Side-chain changes in an antibody Fv modelled against a Paenibacillus DUF7674 protein

The binder covered a surface of helices and an adjoining acidic loop on a DUF7674 domain-containing protein from Paenibacillus. Every structure and outcome here was a computational prediction, and none was tested experimentally.

Target sequence: MTHLQEEWEHLMLARLEDRFPVFDHVYELDDDLVYVRYGGFGSFVQAVIHLATHGSEIEDSLHIQIIKSAYTDRRRLEQELRRIFQFVEELFQDSDERTRDILNCCIFEALMGSKTAEKVLFQYVSAEIAAYYKSIHW

Starting Fv: VH: EVQLVESGGGLVQPGGSLRLSCAASGFDVLVYEMHWVRQAPGKGLEWVAAINTLRGNTYYADSVKGRFTISADTSKNTAYLQMNSLRAEDTAVYYCSRRMSYRGLDVWGQGTLVTVSS VL: DIQMTQSPSSLSASVGDRVTITCRASQDIRNRLAWYQQKPGKAPKLLIYSRFYLESGVPSRFSGSRSGTDFTLTISSLQPEDFATYYCQQYYSYPFTFGQGTKVEIK

Predicted structure:
């Protein structure tokens, strides 16, 4: 049992690090706490959506200011959004209830309360995921 | 395919300078931490320097602080190690590597030899 | 700086032997400990990260463990290709530091 939990934690952290090097190298979080790391990833998703939907704002967060240089090309930004929501699709298709809980509490919850972020989510995910999101968060 | 290729090693006199290059392919040096690690002949590994280009941070081992400067040119996808005031104890094979924060140094080049002698 | 003390500095072993290498950190490094294998004339290769996870492609005879600040690399049944030098490294805080290395030689 303990090895199954630790194996799941390792796989969740590794897949995040493997897929999102900008997140990995900018968001300095404790690596032993899966929920904390994925909470940080939720903030990263918000930041990427912010850059994609707002040309400028009066004030950007520190993380948004740092990651801007990675996304000066609009194509890189759109590629990142596609990677993010492809990853969301992979997490949704995973039958492990702990993985589904991460998706809900750390990624979907980060998007709640922003109509702009939710519009982007609904543009990129399947109808099934959109319906699921609405069934548990609205 | 992810690769790192070091170049710029050679023979140099004490007090001299040398610049090493680490050309990356298959990934973007802007978004990964780039590291230098050296190994003196017959000795172990010694971490030398790192750069996180996105955050603008550089880090150095005490043995090289003030003499070596790590940098990156994102347009050439290349990291550099500028070595000044070289000493005999800087003689080593210099490896370039990249860091995955959860996995450490996952990709290494084959190294370039720096020899500091009169 | 965090000092990594690795032991033994060398050992002789036969194919099929169980080999254990230890590494002690001078202070808490959490789980940020990696093991590298290096063969003569070659670059180091990552074997184990975060104290016991195997890098992709590394055989299951390699394993790692942690007890406090003591870390262990074990090769359960030594194979001919395992004769190499092994290094531990902490990657918890800068400057990163390596152990002195352990050379595993054929008996």
């Amino acid at each position: 049992m303990t090895h199954l939990q630790e194996e799941w934690e390792h796989l969740m952290l590794a897949r995040l690090e493997d897929r999102f090097p900008v997140f990995d190298h900018v968001y300095e979080l404790d690596d032993d706490l899966v929920y904390v790391r994925y909470g940080g990833f939720g903030s990263f998703v918000q930041a990427v959506i912010h850059l994609a939907t707002h040309g400028s704002e009066i004030e950007d967060s520190l993380h948004i200011q740092i990651i801007k240089s990675a996304y000066t090309d609009r194509r890189r930004l759109e590629q990142e959004l596609r990677r993010i929501f492809q990853f969301v699709e992979e997490l949704f298709q995973d039958s492990d209830e702990r993985t589904r809980d991460i998706l809900n509490c750390c990624i979907f919850e980060a998007l709640m309360g922003s109509k702009t972020a939710e519009k982007v989510l609904f543009q990129y995910v399947s109808a099934e995921i959109a319906a699921y999101y609405k069934s548990i968060h609205w | 395919e992810v690769q790192l290729v070091e170049s710029g090693g050679g023979l140099v006199q004490p007090g001299g300078s040398l610049r090493l290059s680490c050309a990356a392919s298959g990934f973007d040096v802007l978004v990964y931490e780039m590291h230098w690690v050296r190994q003196a002949p017959g000795k172990g590994l010694e971490w030398v320097a790192a750069i996180n280009t996105l955050r603008g941070n550089t880090y150095y081992a005490d043995s090289v602080k003030g003499r070596f400067t790590i940098s990156a040119d994102t347009s050439k996808n290349t990291a550099y190690l500028q070595m000044n005031s070289l000493r005999a104890e800087d003689t080593a094979v210099y490896y370039c590597s990249r860091r995955m924060s959860y996995r450490g140094l996952d990709v290494w080049g084959q190294g370039t030899l720096v020899t500091v002698s009169s | 700086d965090i000092q990594m003390t690795q032991s033994p500095s060398s050992l002789s072993a036969s194919v099929g032997d169980r080999v254990t290498i230890t590494c002690r950190a001078s202070q808490d490094i959490r789980n940020r400990l990696a093991w590298y294998q290096q063969k003569p004339g070659k670059a180091p290769k990552l074997l184990i990260y975060s104290r016991f996870y195997l890098e992709s492609g590394v055989p299951s005879r390699f394993s790692g463990s942690r007890s406090g600040t003591d870390f262990t690399l074990t090769i359960s049944s030594l194979q001919p290709e395992d004769f190499a030098t092994y290094y531990c490294q902490q990657y918890y805080s800068y400057p990163f530091t390596f152990g002195q290395g352990t050379k595993v030689e054929i008996k």

Numbering runs sequentially along each chain, without an antibody scheme. Binder residues are marked heavy or light, and all others belong to the target. At the start, heavy CDR-H1 and CDR-H2 lay over Pro21, Val22, His25, Val26, Ile66, Ala70 and Arg76. CDR-H3 met Leu13, Glu17, Asp18, Asp24 and His25, while the light chain reached Glu6, His10 and the loop at Asp30.

(1) Heavy R99H, in CDR-H3, was computed to be favorable relative to the starting Fv. Both residues hydrogen-bonded to His25 through their backbone, so the side chain's effect was probably indirect. Heavy Ser101 gained packing on Leu29, and heavy Tyr102 took over a hydrogen bond to His10 from light Tyr49, while heavy Met100 left Asp18. This candidate became the best design so far.

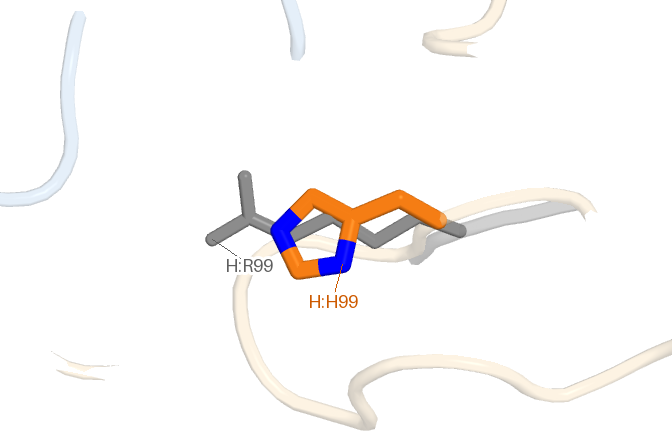
Heavy R99H, with the old side chain gray and the new one orange; target residues, blue in the close-ups, were too distant to be drawn here. Only one of the repeated predictions is pictured each time, with dashes for its possible hydrogen bonds; the text follows the consensus of the predictions, so the two can differ.

(2) Heavy L54V, light R32K and light Y49S together were computed to be strongly unfavorable, and no reliable binding pose emerged. Heavy Leu54 had rested on Val22, Val26 and Ala70, light Arg32 had engaged Leu29 and formed a salt bridge with Asp32, and light Tyr49 had lain against His10. All three side chains became smaller, but the loss could not be assigned to any one.

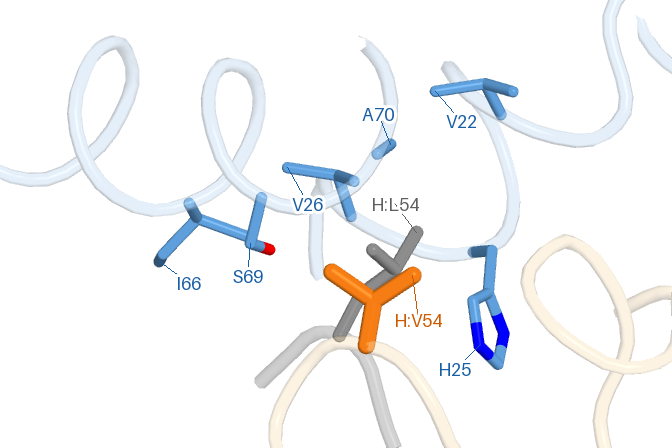
Heavy L54V with target Val22, His25, Val26, Ile66, Ser69 and Ala70.

(3) The CDR-H3 change heavy M100L was computed to be unfavorable. Leucine still packed against Glu17, but heavy Arg103 lost its salt bridge to that residue, heavy Ser101 left Leu29 and heavy Tyr32 left His25. The branched side chain may have suited the loop less well than flexible methionine.

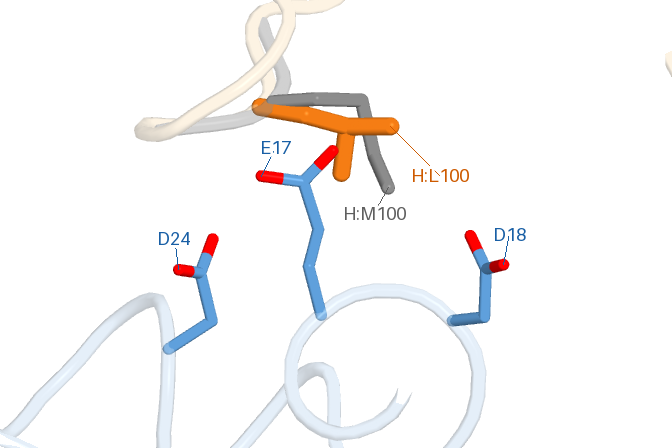
Heavy M100L with target Glu17, Asp18 and Asp24.

(4) For light F52T, in CDR-L2, the computed outcome was neutral. Phenylalanine had packed against Glu6, which threonine only grazed, suggesting that this contact contributed little. The phenylalanine was retained.

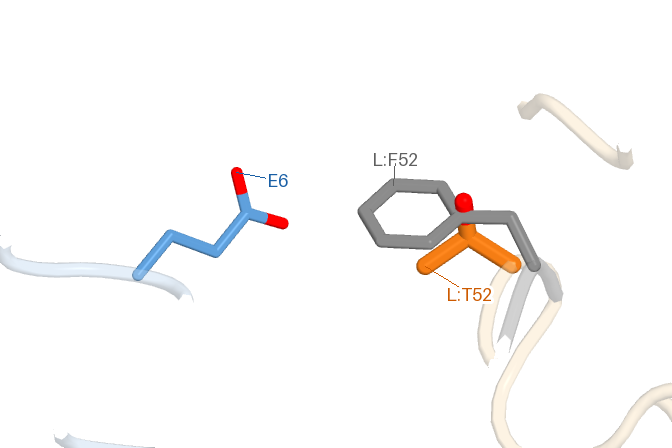
Light F52T with target Glu6.

(5) Heavy Y102L, in CDR-H3, was computed to be favorable. Leucine gave up tyrosine's contacts with His10 and its packing on Glu17, but kept the packing on Leu13 and Ala14 and the backbone hydrogen bond to Glu17. Light Tyr49 regained its hydrogen bond to His10, and light Asn31 gained one to Asp32. Leucine plausibly covered the small nonpolar patch while leaving His10 to the light chain. The change was carried forward alongside heavy R99H.

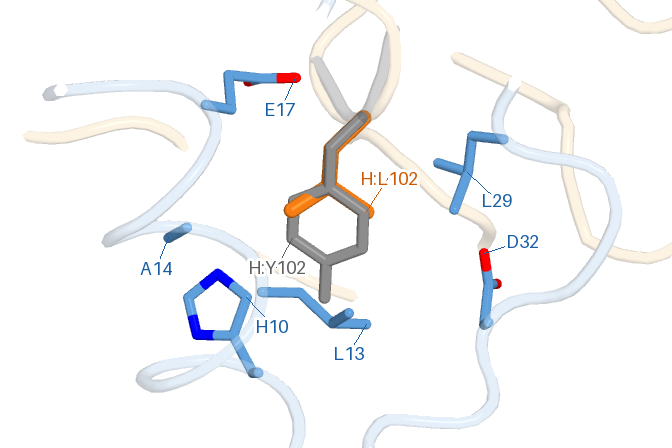
Heavy Y102L with target His10, Leu13, Ala14, Glu17, Leu29 and Asp32.

(6) Light N31K, in CDR-L1, made no appreciable computed difference and was not kept. The hydrogen bond from asparagine to Asp32 gave way to simple packing. Despite its positive charge, lysine formed no salt bridge with the acidic loop.

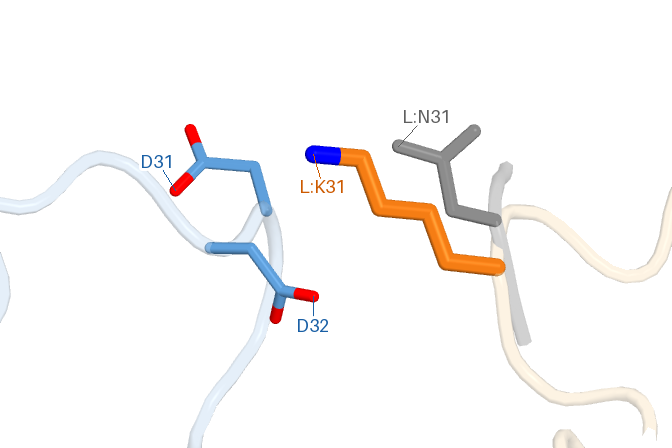
Light N31K with target Asp31 and Asp32.

(7) The candidate carrying light Y53I, in CDR-L2, was computed to be strongly unfavorable. Isoleucine kept tyrosine's contact with His10 and also reached Leu11, while light Asn31 newly met His10 and light Phe52 met Glu7. However, heavy Ser101 lost its hydrogen bond to the Asp24 backbone and its packing on Leu29, and heavy Tyr32 left His25. Replacing the flat ring may have shifted the Fv at the heavy chain's expense.

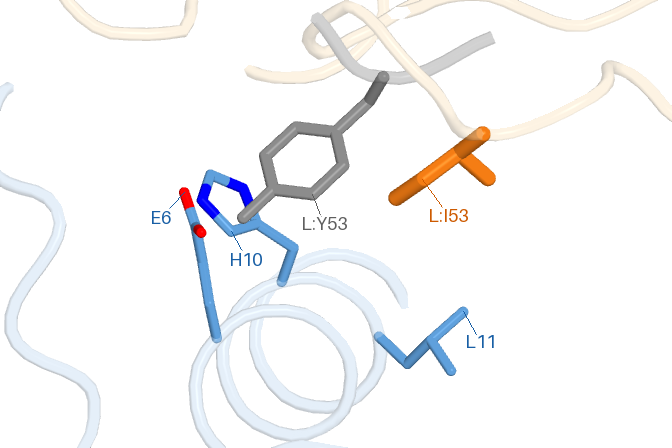
Light Y53I with target Glu6, His10 and Leu11.

(8) Combining heavy D28I, heavy L102T and light R32E was computed to be highly unfavorable, leaving the Fv without a dependable pose. Heavy Asp28 had formed a salt bridge with Arg76, light Arg32 another with Asp32, and heavy Leu102 had covered Leu13 and Ala14. Removing both charge pairs, placing glutamate near an acidic loop and shrinking a nonpolar contact could each have contributed.

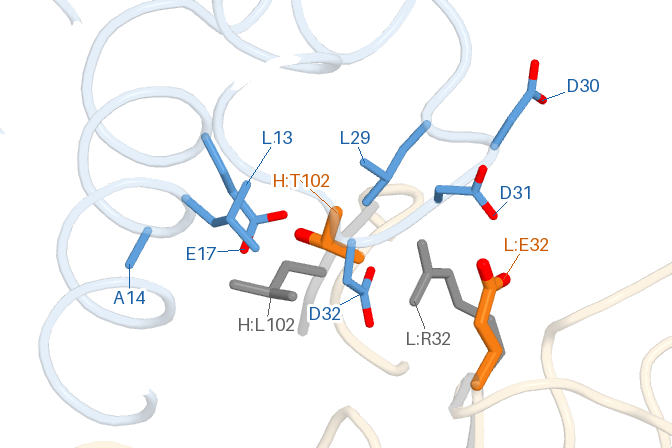
Heavy L102T and light R32E, laid onto the earlier design's pose, with target Leu13, Ala14, Glu17 and Leu29 to Asp32.

(9) At a framework position, light Y49L was computed to be unfavorable. Tyrosine had both packed against His10 and hydrogen-bonded to it, whereas leucine held no stable target contact. Light Phe52 moved onto His10 and heavy Glu33 replaced heavy Tyr32 against His25, while heavy Ser101 lost its Asp24 backbone and Leu29 contacts. The reach and hydroxyl of tyrosine appeared to matter.

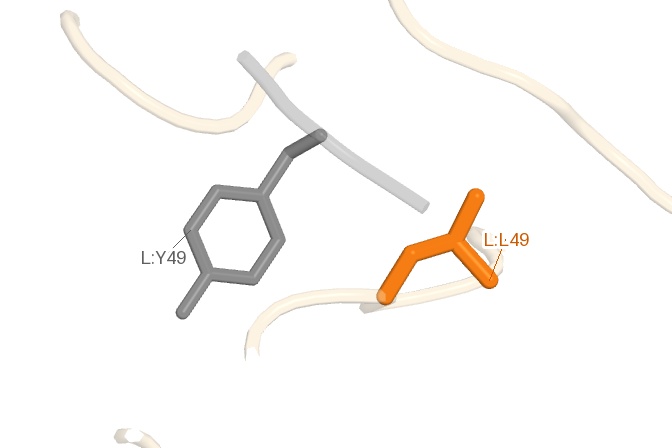
Light Y49L, with the old binder laid onto the new pose and no target residue near enough to draw.

(10) Light Y53L was computed to be unfavorable. Leucine still lay against His10, but light Tyr49 lost both its contacts there, and light Phe52 gained packing on Glu7 and His10. With isoleucine also having fared poorly, the result suggested that light Tyr53 helped position its neighbors in a way aliphatic side chains did not.

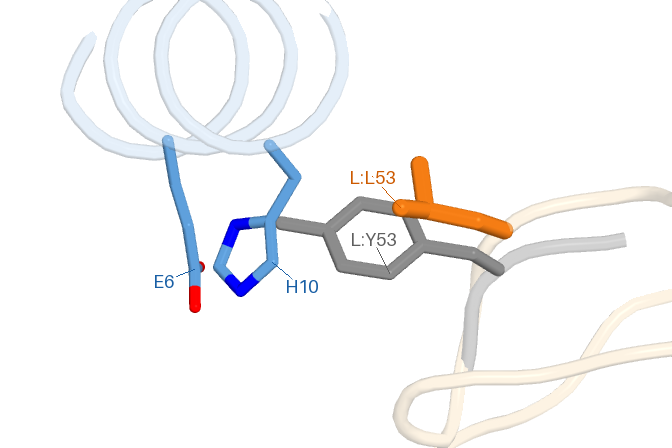
Light Y53L with target Glu6 and His10.

(11) Heavy D28I, M100I and L102I were jointly computed to be strongly unfavorable, and the complex could not be modelled with confidence. The original residues had supplied the Arg76 salt bridge, packing on Glu17, and packing on Leu13 and Ala14, respectively. Isoleucine cannot pair with a charge, and its branching near the backbone may have strained CDR-H3, but these effects were not separated.

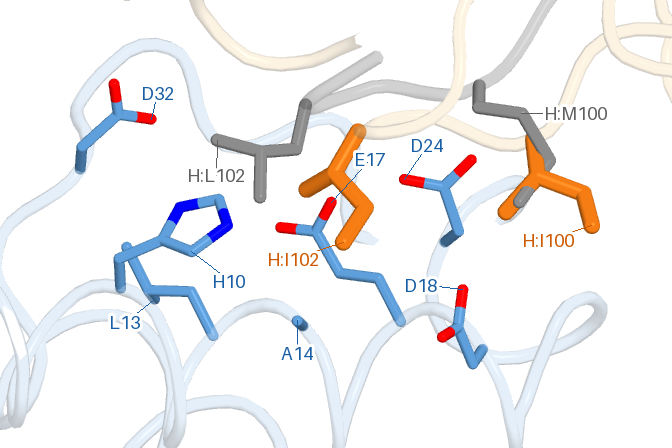
Heavy L102I and M100I with target His10, Leu13, Ala14, Glu17, Asp18, Asp24 and Asp32.

(12) Heavy V31E, in CDR-H1, with heavy N52S and R55K, in CDR-H2, was computed to be favorable. Heavy Glu31 kept valine's packing on Pro21 and Val22 and added a salt bridge to Arg76 and a backbone hydrogen bond to His25. Heavy Ser52 packed against and hydrogen-bonded to the His25 side chain, where asparagine had bonded to the backbone. Heavy Lys55 kept arginine's salt bridge with Glu28 but exchanged its Val26 contacts for packing on His25. Heavy Leu54 shifted from Val22 to His25, which heavy Tyr32 and His99 released. The added charge pair and the regrouping around His25 may both have helped, although no change could be credited alone. All three joined the best design so far.

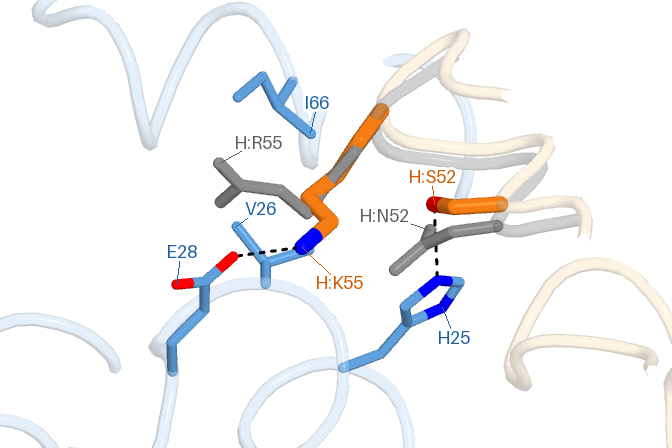
Heavy R55K and N52S with target His25, Val26, Glu28 and Ile66.

(13) On its own, light Y49S was computed to be unfavorable. Serine, like leucine, failed to keep tyrosine's hold on His10, so a hydroxyl without the ring's reach seemed insufficient. Light Phe52 picked up His10 and light Arg30 bonded to the Asp30 backbone, but heavy Ser101 again lost its Asp24 backbone and Leu29 contacts, and heavy Leu102 left Ala14.

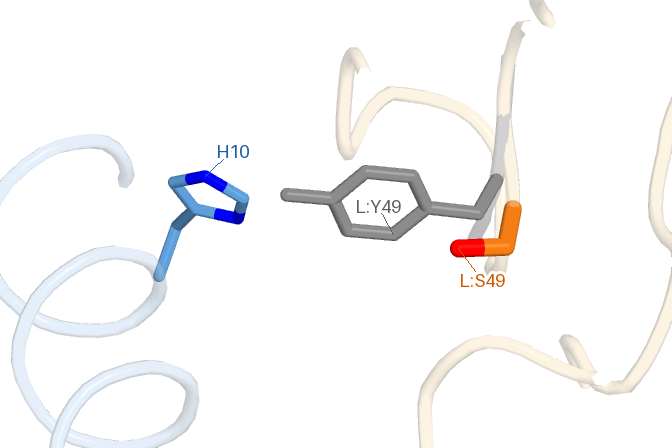
Light Y49S with target His10.

(14) Light F52N was computed to be neutral and was not adopted. Asparagine made only marginal contact with Glu6, as threonine had, again implying that the phenylalanine's packing was dispensable.

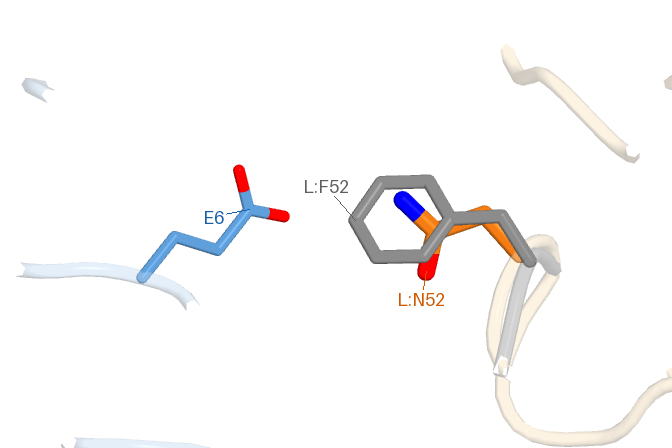
Light F52N with target Glu6.

(15) The computed outcome of light N31Q was essentially unchanged. The longer amide preserved the hydrogen bond to Asp32 and added packing against it, with no evident benefit, so asparagine stayed.

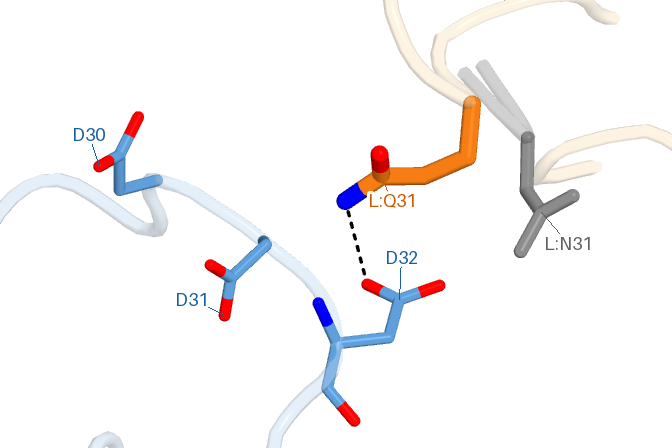
Light N31Q with target Asp30, Asp31 and Asp32.

(16) In CDR-H2, heavy L54G was computed to be strongly unfavorable, and no credible pose was found. Leucine had packed against His25 and Ala70. Glycine removed that nonpolar bulk and may also have loosened the loop.

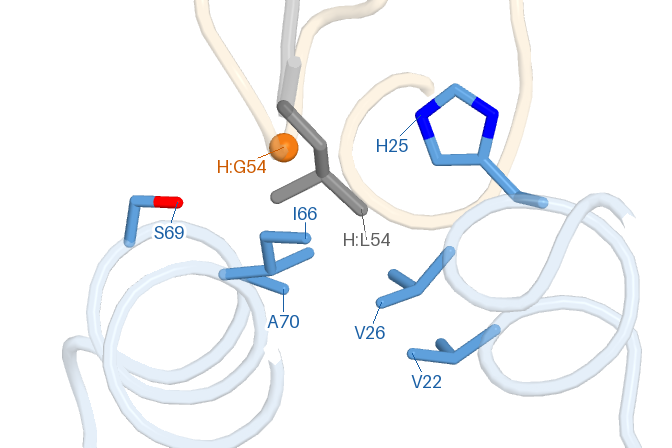
Heavy L54G with target Val22, His25, Val26, Ile66, Ser69 and Ala70.

(17) Heavy L54Y was computed to be markedly unfavorable. Tyrosine kept the packing on His25 and Ala70 and added a backbone hydrogen bond to Ser69, so the contacts did not explain the decline. Taken with the glycine result, it suggested a site suited to a side chain of leucine's size and shape.

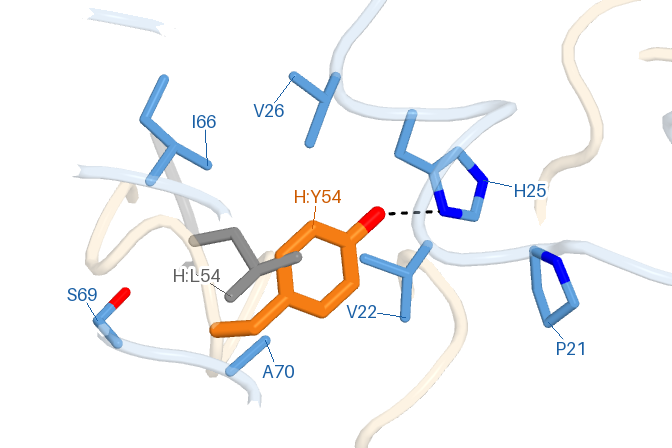
Heavy L54Y with target Pro21, Val22, His25, Val26, Ile66, Ser69 and Ala70.

Candidate 12 was the best overall, carrying heavy V31E, N52S, R55K, R99H and Y102L with an unchanged light chain. It was computed to be far more favorable than the starting Fv, and its interface was predicted with confidence.

Final Fv: VH: EVQLVESGGGLVQPGGSLRLSCAASGFDVLEYEMHWVRQAPGKGLEWVAAISTLKGNTYYADSVKGRFTISADTSKNTAYLQMNSLRAEDTAVYYCSRHMSLRGLDVWGQGTLVTVSS VL: DIQMTQSPSSLSASVGDRVTITCRASQDIRNRLAWYQQKPGKAPKLLIYSRFYLESGVPSRFSGSRSGTDFTLTISSLQPEDFATYYCQQYYSYPFTFGQGTKVEIK

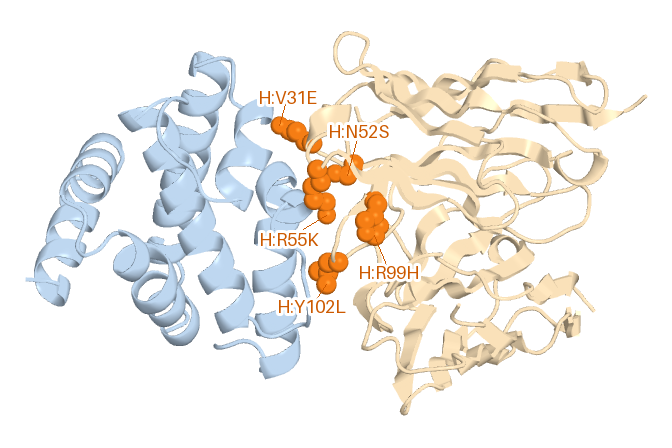
The final complex, with the target pale blue, the binder pale orange and side chains differing from the start as orange spheres.

Against this target, the predictions favored leucine at two sites: heavy 54, against His25 and Ala70, and heavy 102, over Leu13, Ala14 and Leu29. They favored tyrosines at light 49 and 53 against His10, and histidine at heavy 99 and methionine at heavy 100 in CDR-H3, where heavy Ser101 hydrogen-bonded to Glu17 and Asp24. The preferred design also matched the target's charges, with heavy Asp28 and Glu31 facing Arg76, heavy Lys55 facing Glu28, heavy Arg103 facing Glu17 and Asp18, and light Arg32 facing Asp32. Those pairings, like heavy Ser52 at His25, were not tested individually. Light 31 and 52 tolerated the changes tried without gaining from them. The predictions argued against glycine or tyrosine at heavy 54, leucine at heavy 100, replacing either tyrosine beside His10 with a small or aliphatic residue, and combinations that removed salt bridges while reshaping CDR-H3.